Tuning a minibinder against an ABM domain-containing protein

The site on this ABM domain-containing protein posed a mixed chemical problem. Leucine, valine and proline side chains lay among arginines and glutamates, on a surface running from helices onto a strand. A binder had to cover the nonpolar groups without stranding nearby charges away from water or a partner.

Target sequence: MMAAPAAITVVARWQALPGRTADVLVLAAALRRQSLAEPGCLGYEVFREVDDPATILLLERYRDPVAVEAHRASPHYRELLVERILPLLAQRQVELLRA

Starting minibinder, 94 residues: GSAEAARRRGISGEDVLEVVEALIHRLAKDPRLRRAAREIKRAYRRLSGDAERLAEAVVRVLRSIPPGMRSPRVQSRLELLERYLAVQERARRQ

Structure prediction before any mutation:
């Protein structure tokens, strides 16, 4: 029996603005490194779509919902995602899946 | 009609709220832009439940700042919010 909240998988799909994919990937790599340092982050993987080079998929795993909130409250989330990555995106879709 | 079609509408209203909150912080650091920061903060308090109307209010404030006083980061947020509104308008027409 599971006594604690289930792990949370976050699947995010980003589409970079024309010509900005390389910039987004550099920032995503920095965001990944900082996120992996979080106590509650269990994994943070970044992939490019094989047929659409502007599309980036992120697979993130967190211990529980509190860990997801800690990620979203972190300085690196604000400084990298909100301040630098979002202005370079044409689209962003995020889904949270319970394990 | 399902959530699948909605997933292709650009950034989310939640993203708008986060961008606006960060923008308030950024603007407040420049004494010449404190009035704009206060106006945006008031809009955020009033309209946080309606991202589209919030974005409209913030765009109006940012456009009132002379272009030479808008830093690249402020300009990119203006452009981001303008794109968000364009996507919302297009979706409404369909």

All structures and effects described here came from computation, with nothing measured experimentally. Each design was compared with the parent sequence, meaning the best one up to that point. Target residues are identified as such, and all other residues and swaps belong to the binder.

R7G+I11F+E18D was predicted to bind more tightly than the starting sequence. In the loop before helix 2, Ile11 had only grazed the target strand, whereas Phe11 settled against target Leu86, Leu89, Ala90, Gln91 and Arg92. Gly7 gave up a marginal contact, and Asp18 in helix 2 kept target Val82 but lost the hydrogen bond to target Tyr77. Gly10 also lost its backbone hydrogen bond to target Arg92. The ring's broad packing plausibly outweighed these losses, though no swap was tested alone. All three were carried forward.

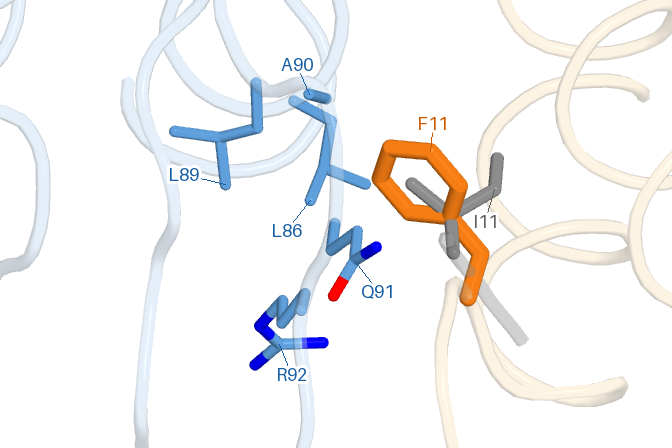
I11F is shown with target Leu86, Leu89, Ala90, Gln91 and Arg92, the old side chain in gray, the new in orange and target residues in blue. Each close-up shows one of several predicted models, with close polar atoms joined by dashes; the text counts only contacts that most of the models share.

A3K+R8N+D15V was predicted to bind far more weakly, and the parent sequence stayed. No reliable complex emerged. Ala3 and Arg8 had made little or no contact, but Asp15 in helix 2 had touched target Leu86 and formed a salt bridge with target Arg92. Valine cannot pair with a charge, a likely contributor.

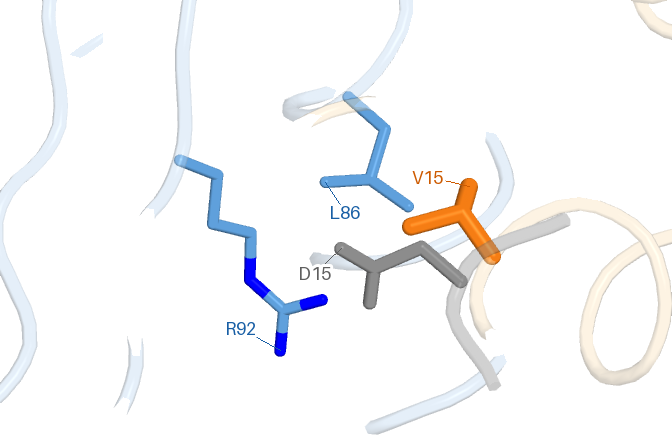
D15V is shown beside target Leu86 and Arg92.

S76G+L80V, both in helix 5, weakened predicted binding greatly and was dropped. Position 76 still brushed target Pro87, and Val80 lay against target Leu86 and Pro87. Arg77 lost a hydrogen bond to the backbone of target Glu83, but other polar contacts appeared, so the contacts did not explain the decline. Glycine may have destabilized the helix.

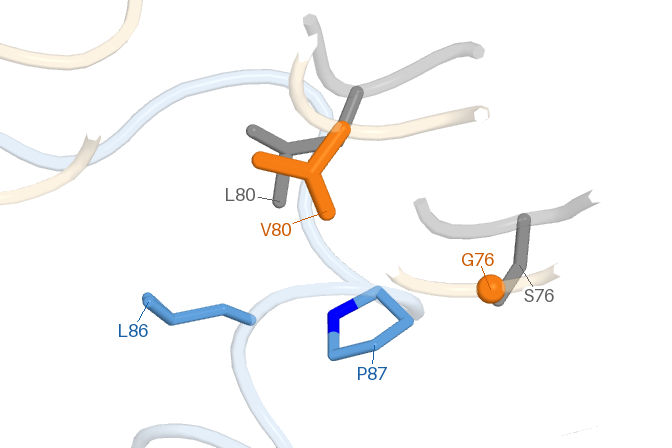
L80V and S76G appear with target Leu86 and Pro87.

With G10M+D18F+L80W, the design was expected to bind much more weakly and was set aside. Met10 gained target Ala90 and the backbone bond to target Arg92, while Phe18 spread over target Arg72, Tyr77 and Val82. However, Trp80 scarcely reached target Leu86, and nearby Arg83 let go of target Leu17 and Leu89. The added bulk may have unseated helix 5.

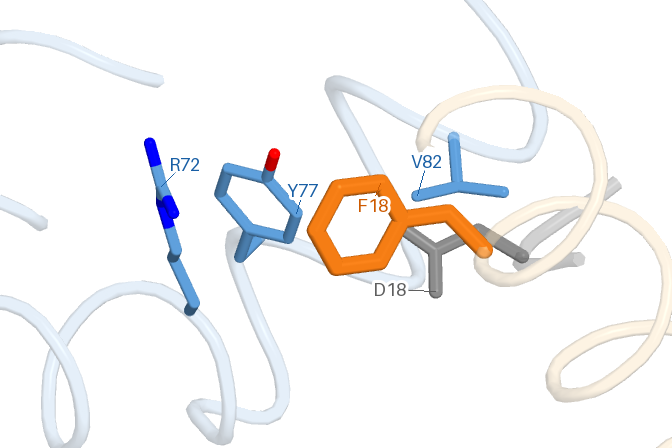
D18F is drawn with target Arg72, Tyr77 and Val82.

D15Y+D18Y gave far weaker predicted binding and was not kept. The binder could not be placed with confidence. Two small acids on helix 2 had become large rings, removing the charge that paired with target Arg92 and perhaps crowding target Val82.

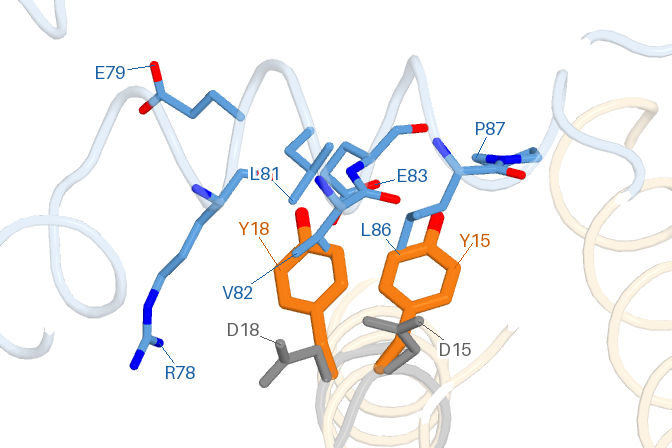
D15Y and D18Y are overlaid on the parent's pose near target Arg78, Val82, Glu83 and Leu86.

For E14S+D15G+A22M, all in helix 2, the prediction was much weaker binding, leaving the parent sequence in place. No dependable arrangement was found. Glu14 and Asp15 had paired with target Arg72 and Arg92, respectively, and removing both acids was probably costly. Any effect of enlarging Ala22 could not be separated out.

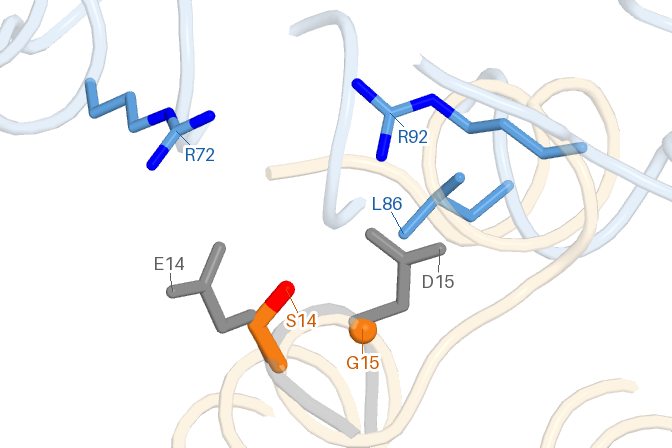
E14S and D15G are laid onto the parent's pose with target Arg72, Leu86 and Arg92.

E21W+L80R was modelled as binding far more weakly and was discarded. Its position on the target was uncertain. Glu21 in helix 2 had made no lasting contact, while Leu80 had rested on target Leu86, a nonpolar neighbor that presumably suited a charged arginine poorly.

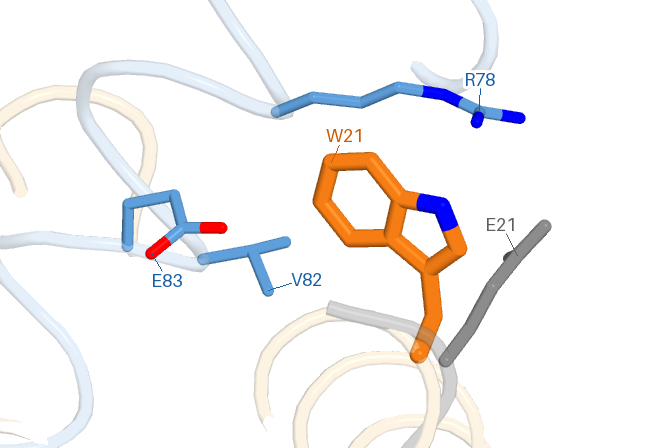
E21W is superimposed on the parent's pose near target Arg78, Val82 and Glu83.

The loop swaps R9H+G10S+F11S sharply reduced predicted binding and were not retained. No trustworthy pose remained. Arg9 and Gly10 had only skimmed the target strand, so the likeliest cost was exchanging the well-packed Phe11 ring for a small polar serine.

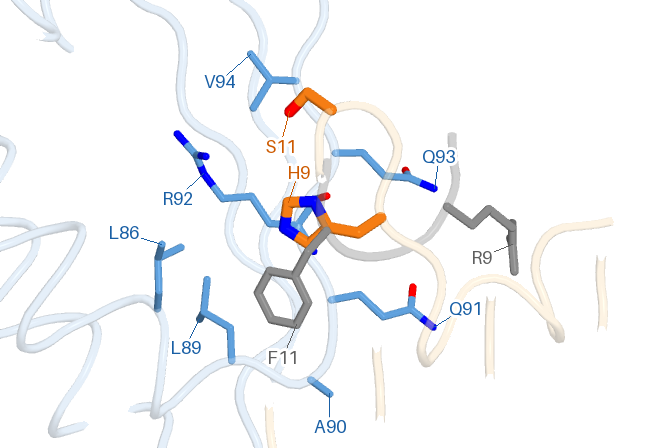
F11S and R9H are overlaid on the parent's pose with target Leu86 and Leu89 through Val94.

R77M+L85V, both in helix 5, was predicted to bind far more tightly and became the parent sequence. Arg77 had made a salt bridge with target Glu83 and a hydrogen bond to its backbone, whereas Met77 simply lay against that residue. Elsewhere, Gly10 and Asp18 regained their hydrogen bonds to target Arg92 and Tyr77, and Val19 met target Val82. With Arg26 and Arg73 available to target Glu83, another arginine may have been surplus. Position 85 stayed off the interface, but an effect through the binder's fold could not be excluded.

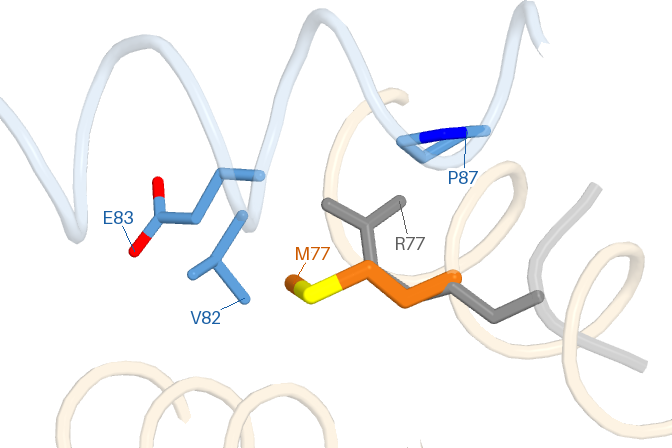
R77M is shown with target Val82, Glu83 and Pro87.

D15N+R26K+R83L was expected to bind much more weakly and was rejected. The complex was poorly defined. Asn15 lacked the charge for target Arg92, and the Leu83 side chain could not replace arginine's hydrogen bonds to the backbone of target Pro87 and Leu89. Lys26 in helix 2 kept its positive charge and seemed the mildest swap.

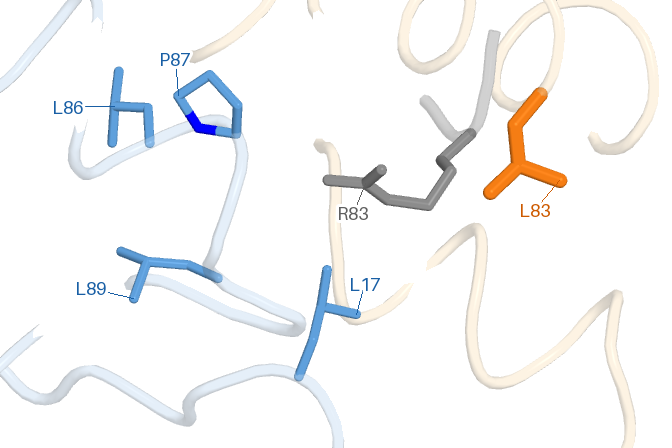
R83L appears with target Leu17, Leu86, Pro87 and Leu89.

H25Y+S76R left predicted binding essentially unchanged, and the parent sequence stayed. Tyr25 in helix 2 leaned on target Arg78 as histidine had. Arg76 preserved the contact with target Pro87, though it approached the like charge of target Arg20. Both positions appeared to have room for larger side chains.

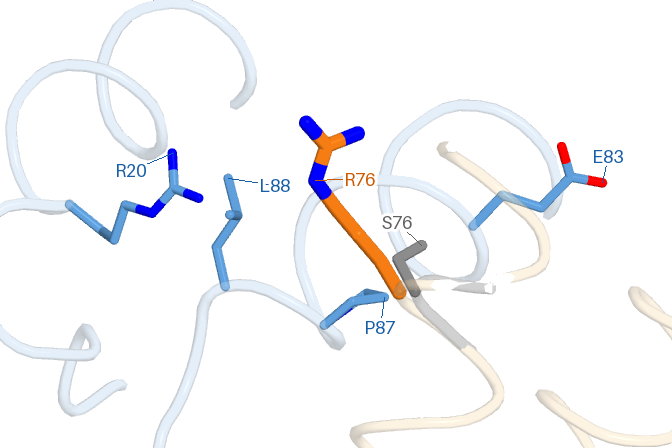
S76R is drawn with target Arg20, Glu83, Pro87 and Leu88.

F11I+M77R+V85L, which restored three starting residues, was predicted to bind far more weakly and was dropped. Ile11 again only grazed the target strand. Arg77 recovered its polar bonds to target Glu83, but helix 2 lost packing against target Arg78 and Val82. This suggested that the overall fit mattered more than that salt bridge.

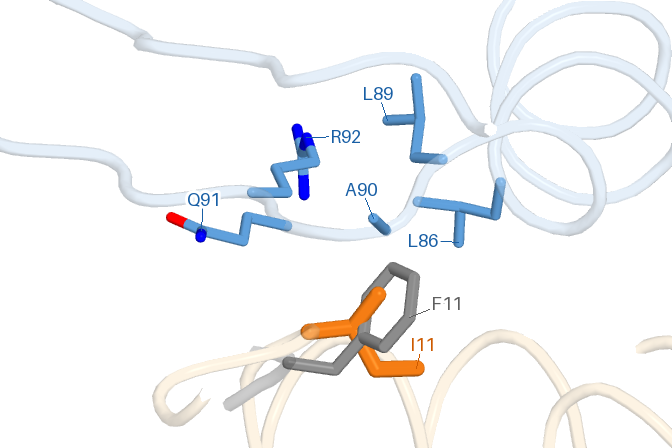
F11I is shown against target Leu86 and Leu89 through Arg92.

After F11I+V19F+M77L, computed binding was much weaker, and none of the swaps was kept. Without a credible pose, the cause remained unclear. Isoleucine had packed poorly at position 11 before, and Phe19 may have been too large beside target Val82. Leu77 could not be judged separately.

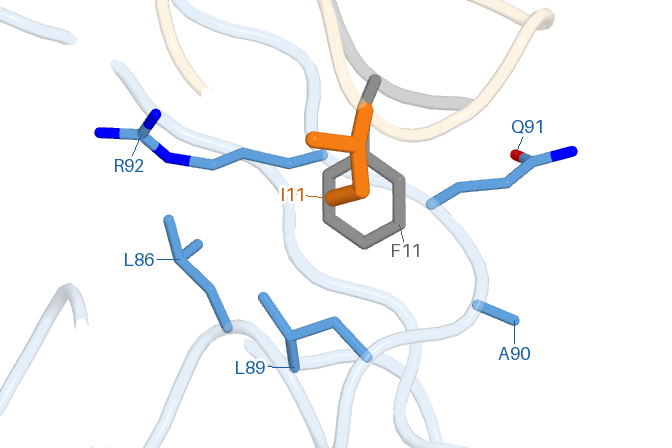
F11I appears with target Leu86, Leu89, Ala90, Gln91 and Arg92.

A22V+R73H brought a large fall in predicted binding and was set aside. His73 still touched target Glu83 but lacked arginine's salt bridge. Val22 traded target Arg78 for target Val82, while Asp18 and His25 lost target Tyr77 and Arg78, respectively. Both the missing charge and a nudge from the branched valine may have contributed.

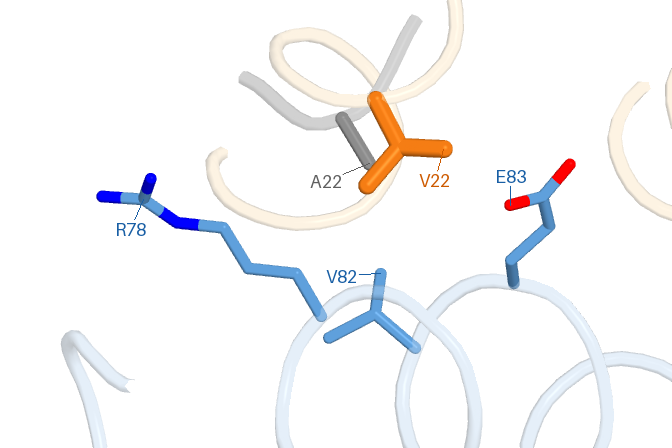
A22V is drawn beside target Arg78, Val82 and Glu83.

R8T+F11D was modelled as binding more weakly and was not adopted. Thr8 left target Gln93, and Asp11 kept none of the ring's contacts, consistent with a charge avoiding a largely nonpolar patch. The binder shifted. Glu4 and Ala6 formed backbone hydrogen bonds with target Arg98 and Leu96, but hydrogen bonds to target Arg92, Tyr77 and Leu89 disappeared.

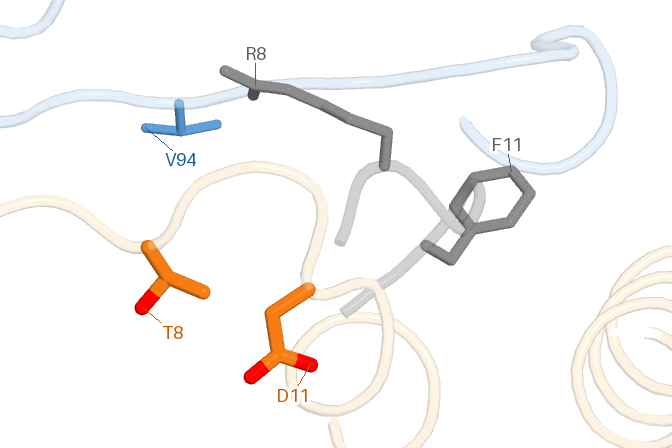
F11D and R8T are shown with target Val94, with the old binder laid onto the new pose.

F11V+D18E+E79R was predicted to bind about as tightly as the parent sequence, which was retained. Val11 made only glancing contacts, and hydrogen bonds to the backbone of target Arg92 and Leu89 were lost. The longer Glu18 kept target Tyr77 and Val82 and added a salt bridge to target Arg92, possibly compensating. Position 79 in helix 5 remained out of contact.

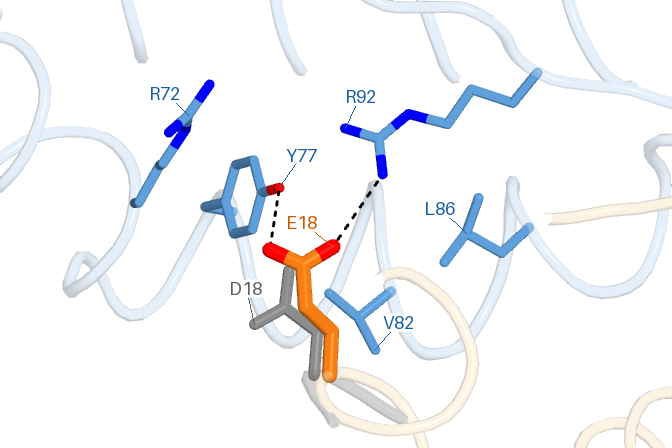
D18E appears with target Arg72, Tyr77, Val82, Leu86 and Arg92.

With R8D+A22N, the design was expected to bind more weakly and was not kept. Asp8 merely brushed target Gln93, where arginine had packed. Asn22 moved from target Arg78 and Glu83 to target Val82, and His25 lost target Arg78. The resemblance to Val22 suggested that alanine best let this part of helix 2 approach the target.

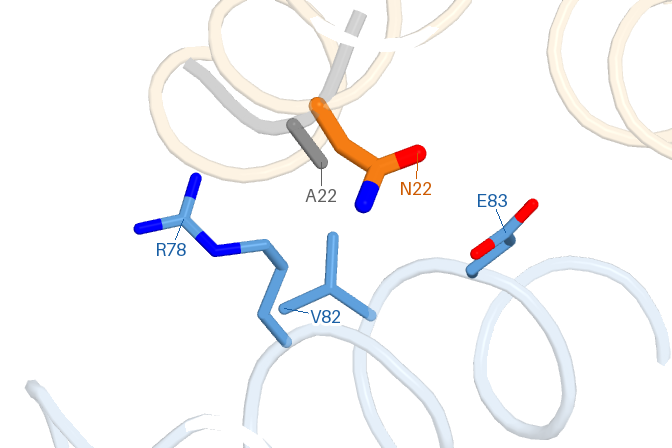
A22N is shown with target Arg78, Val82 and Glu83.

The best design overall carried R7G+I11F+E18D+R77M+L85V and was predicted to bind far more tightly than the start, with a confidently modelled interface.

Final sequence: GSAEAAGRRGFSGEDVLDVVEALIHRLAKDPRLRRAAREIKRAYRRLSGDAERLAEAVVRVLRSIPPGMRSPRVQSMLELLERYVAVQERARRQ

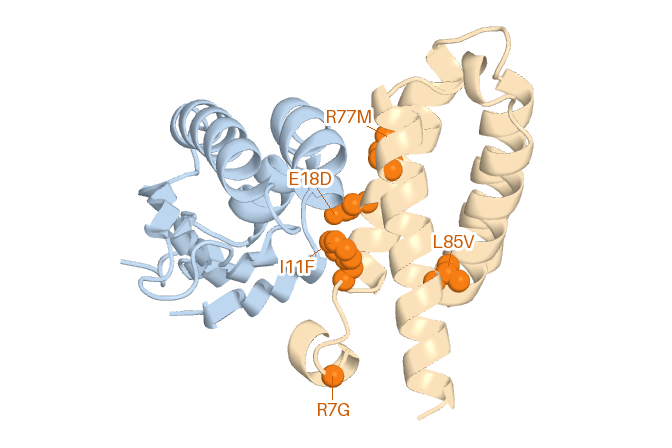
The whole final complex is shown with the target pale blue, the binder pale orange and side chains that differ from the start as orange spheres.

Because swaps always came in groups, preferences at single positions remained inferences. In the loop, the predictions favored phenylalanine at 11 against target Leu86, Leu89 and the strand, beside a backbone hydrogen bond from position 10. Valine at 11 was tolerated in a design that also had Glu18. On helix 2, they favored acids at 14 and 15 for target Arg72 and Arg92, either acid at 18 for target Tyr77, and compact Val19 and Ala22. Arg26 and Arg73 paired with target Glu83, while helix 5 also supplied neutral Met77, nonpolar Leu80 for target Leu86 and Pro87, and Arg83 to donate hydrogen bonds to the target backbone. The predictions disfavored designs that removed the charge at 15, made 11 polar, put rings at 18 or 19, enlarged 22 or replaced Leu80.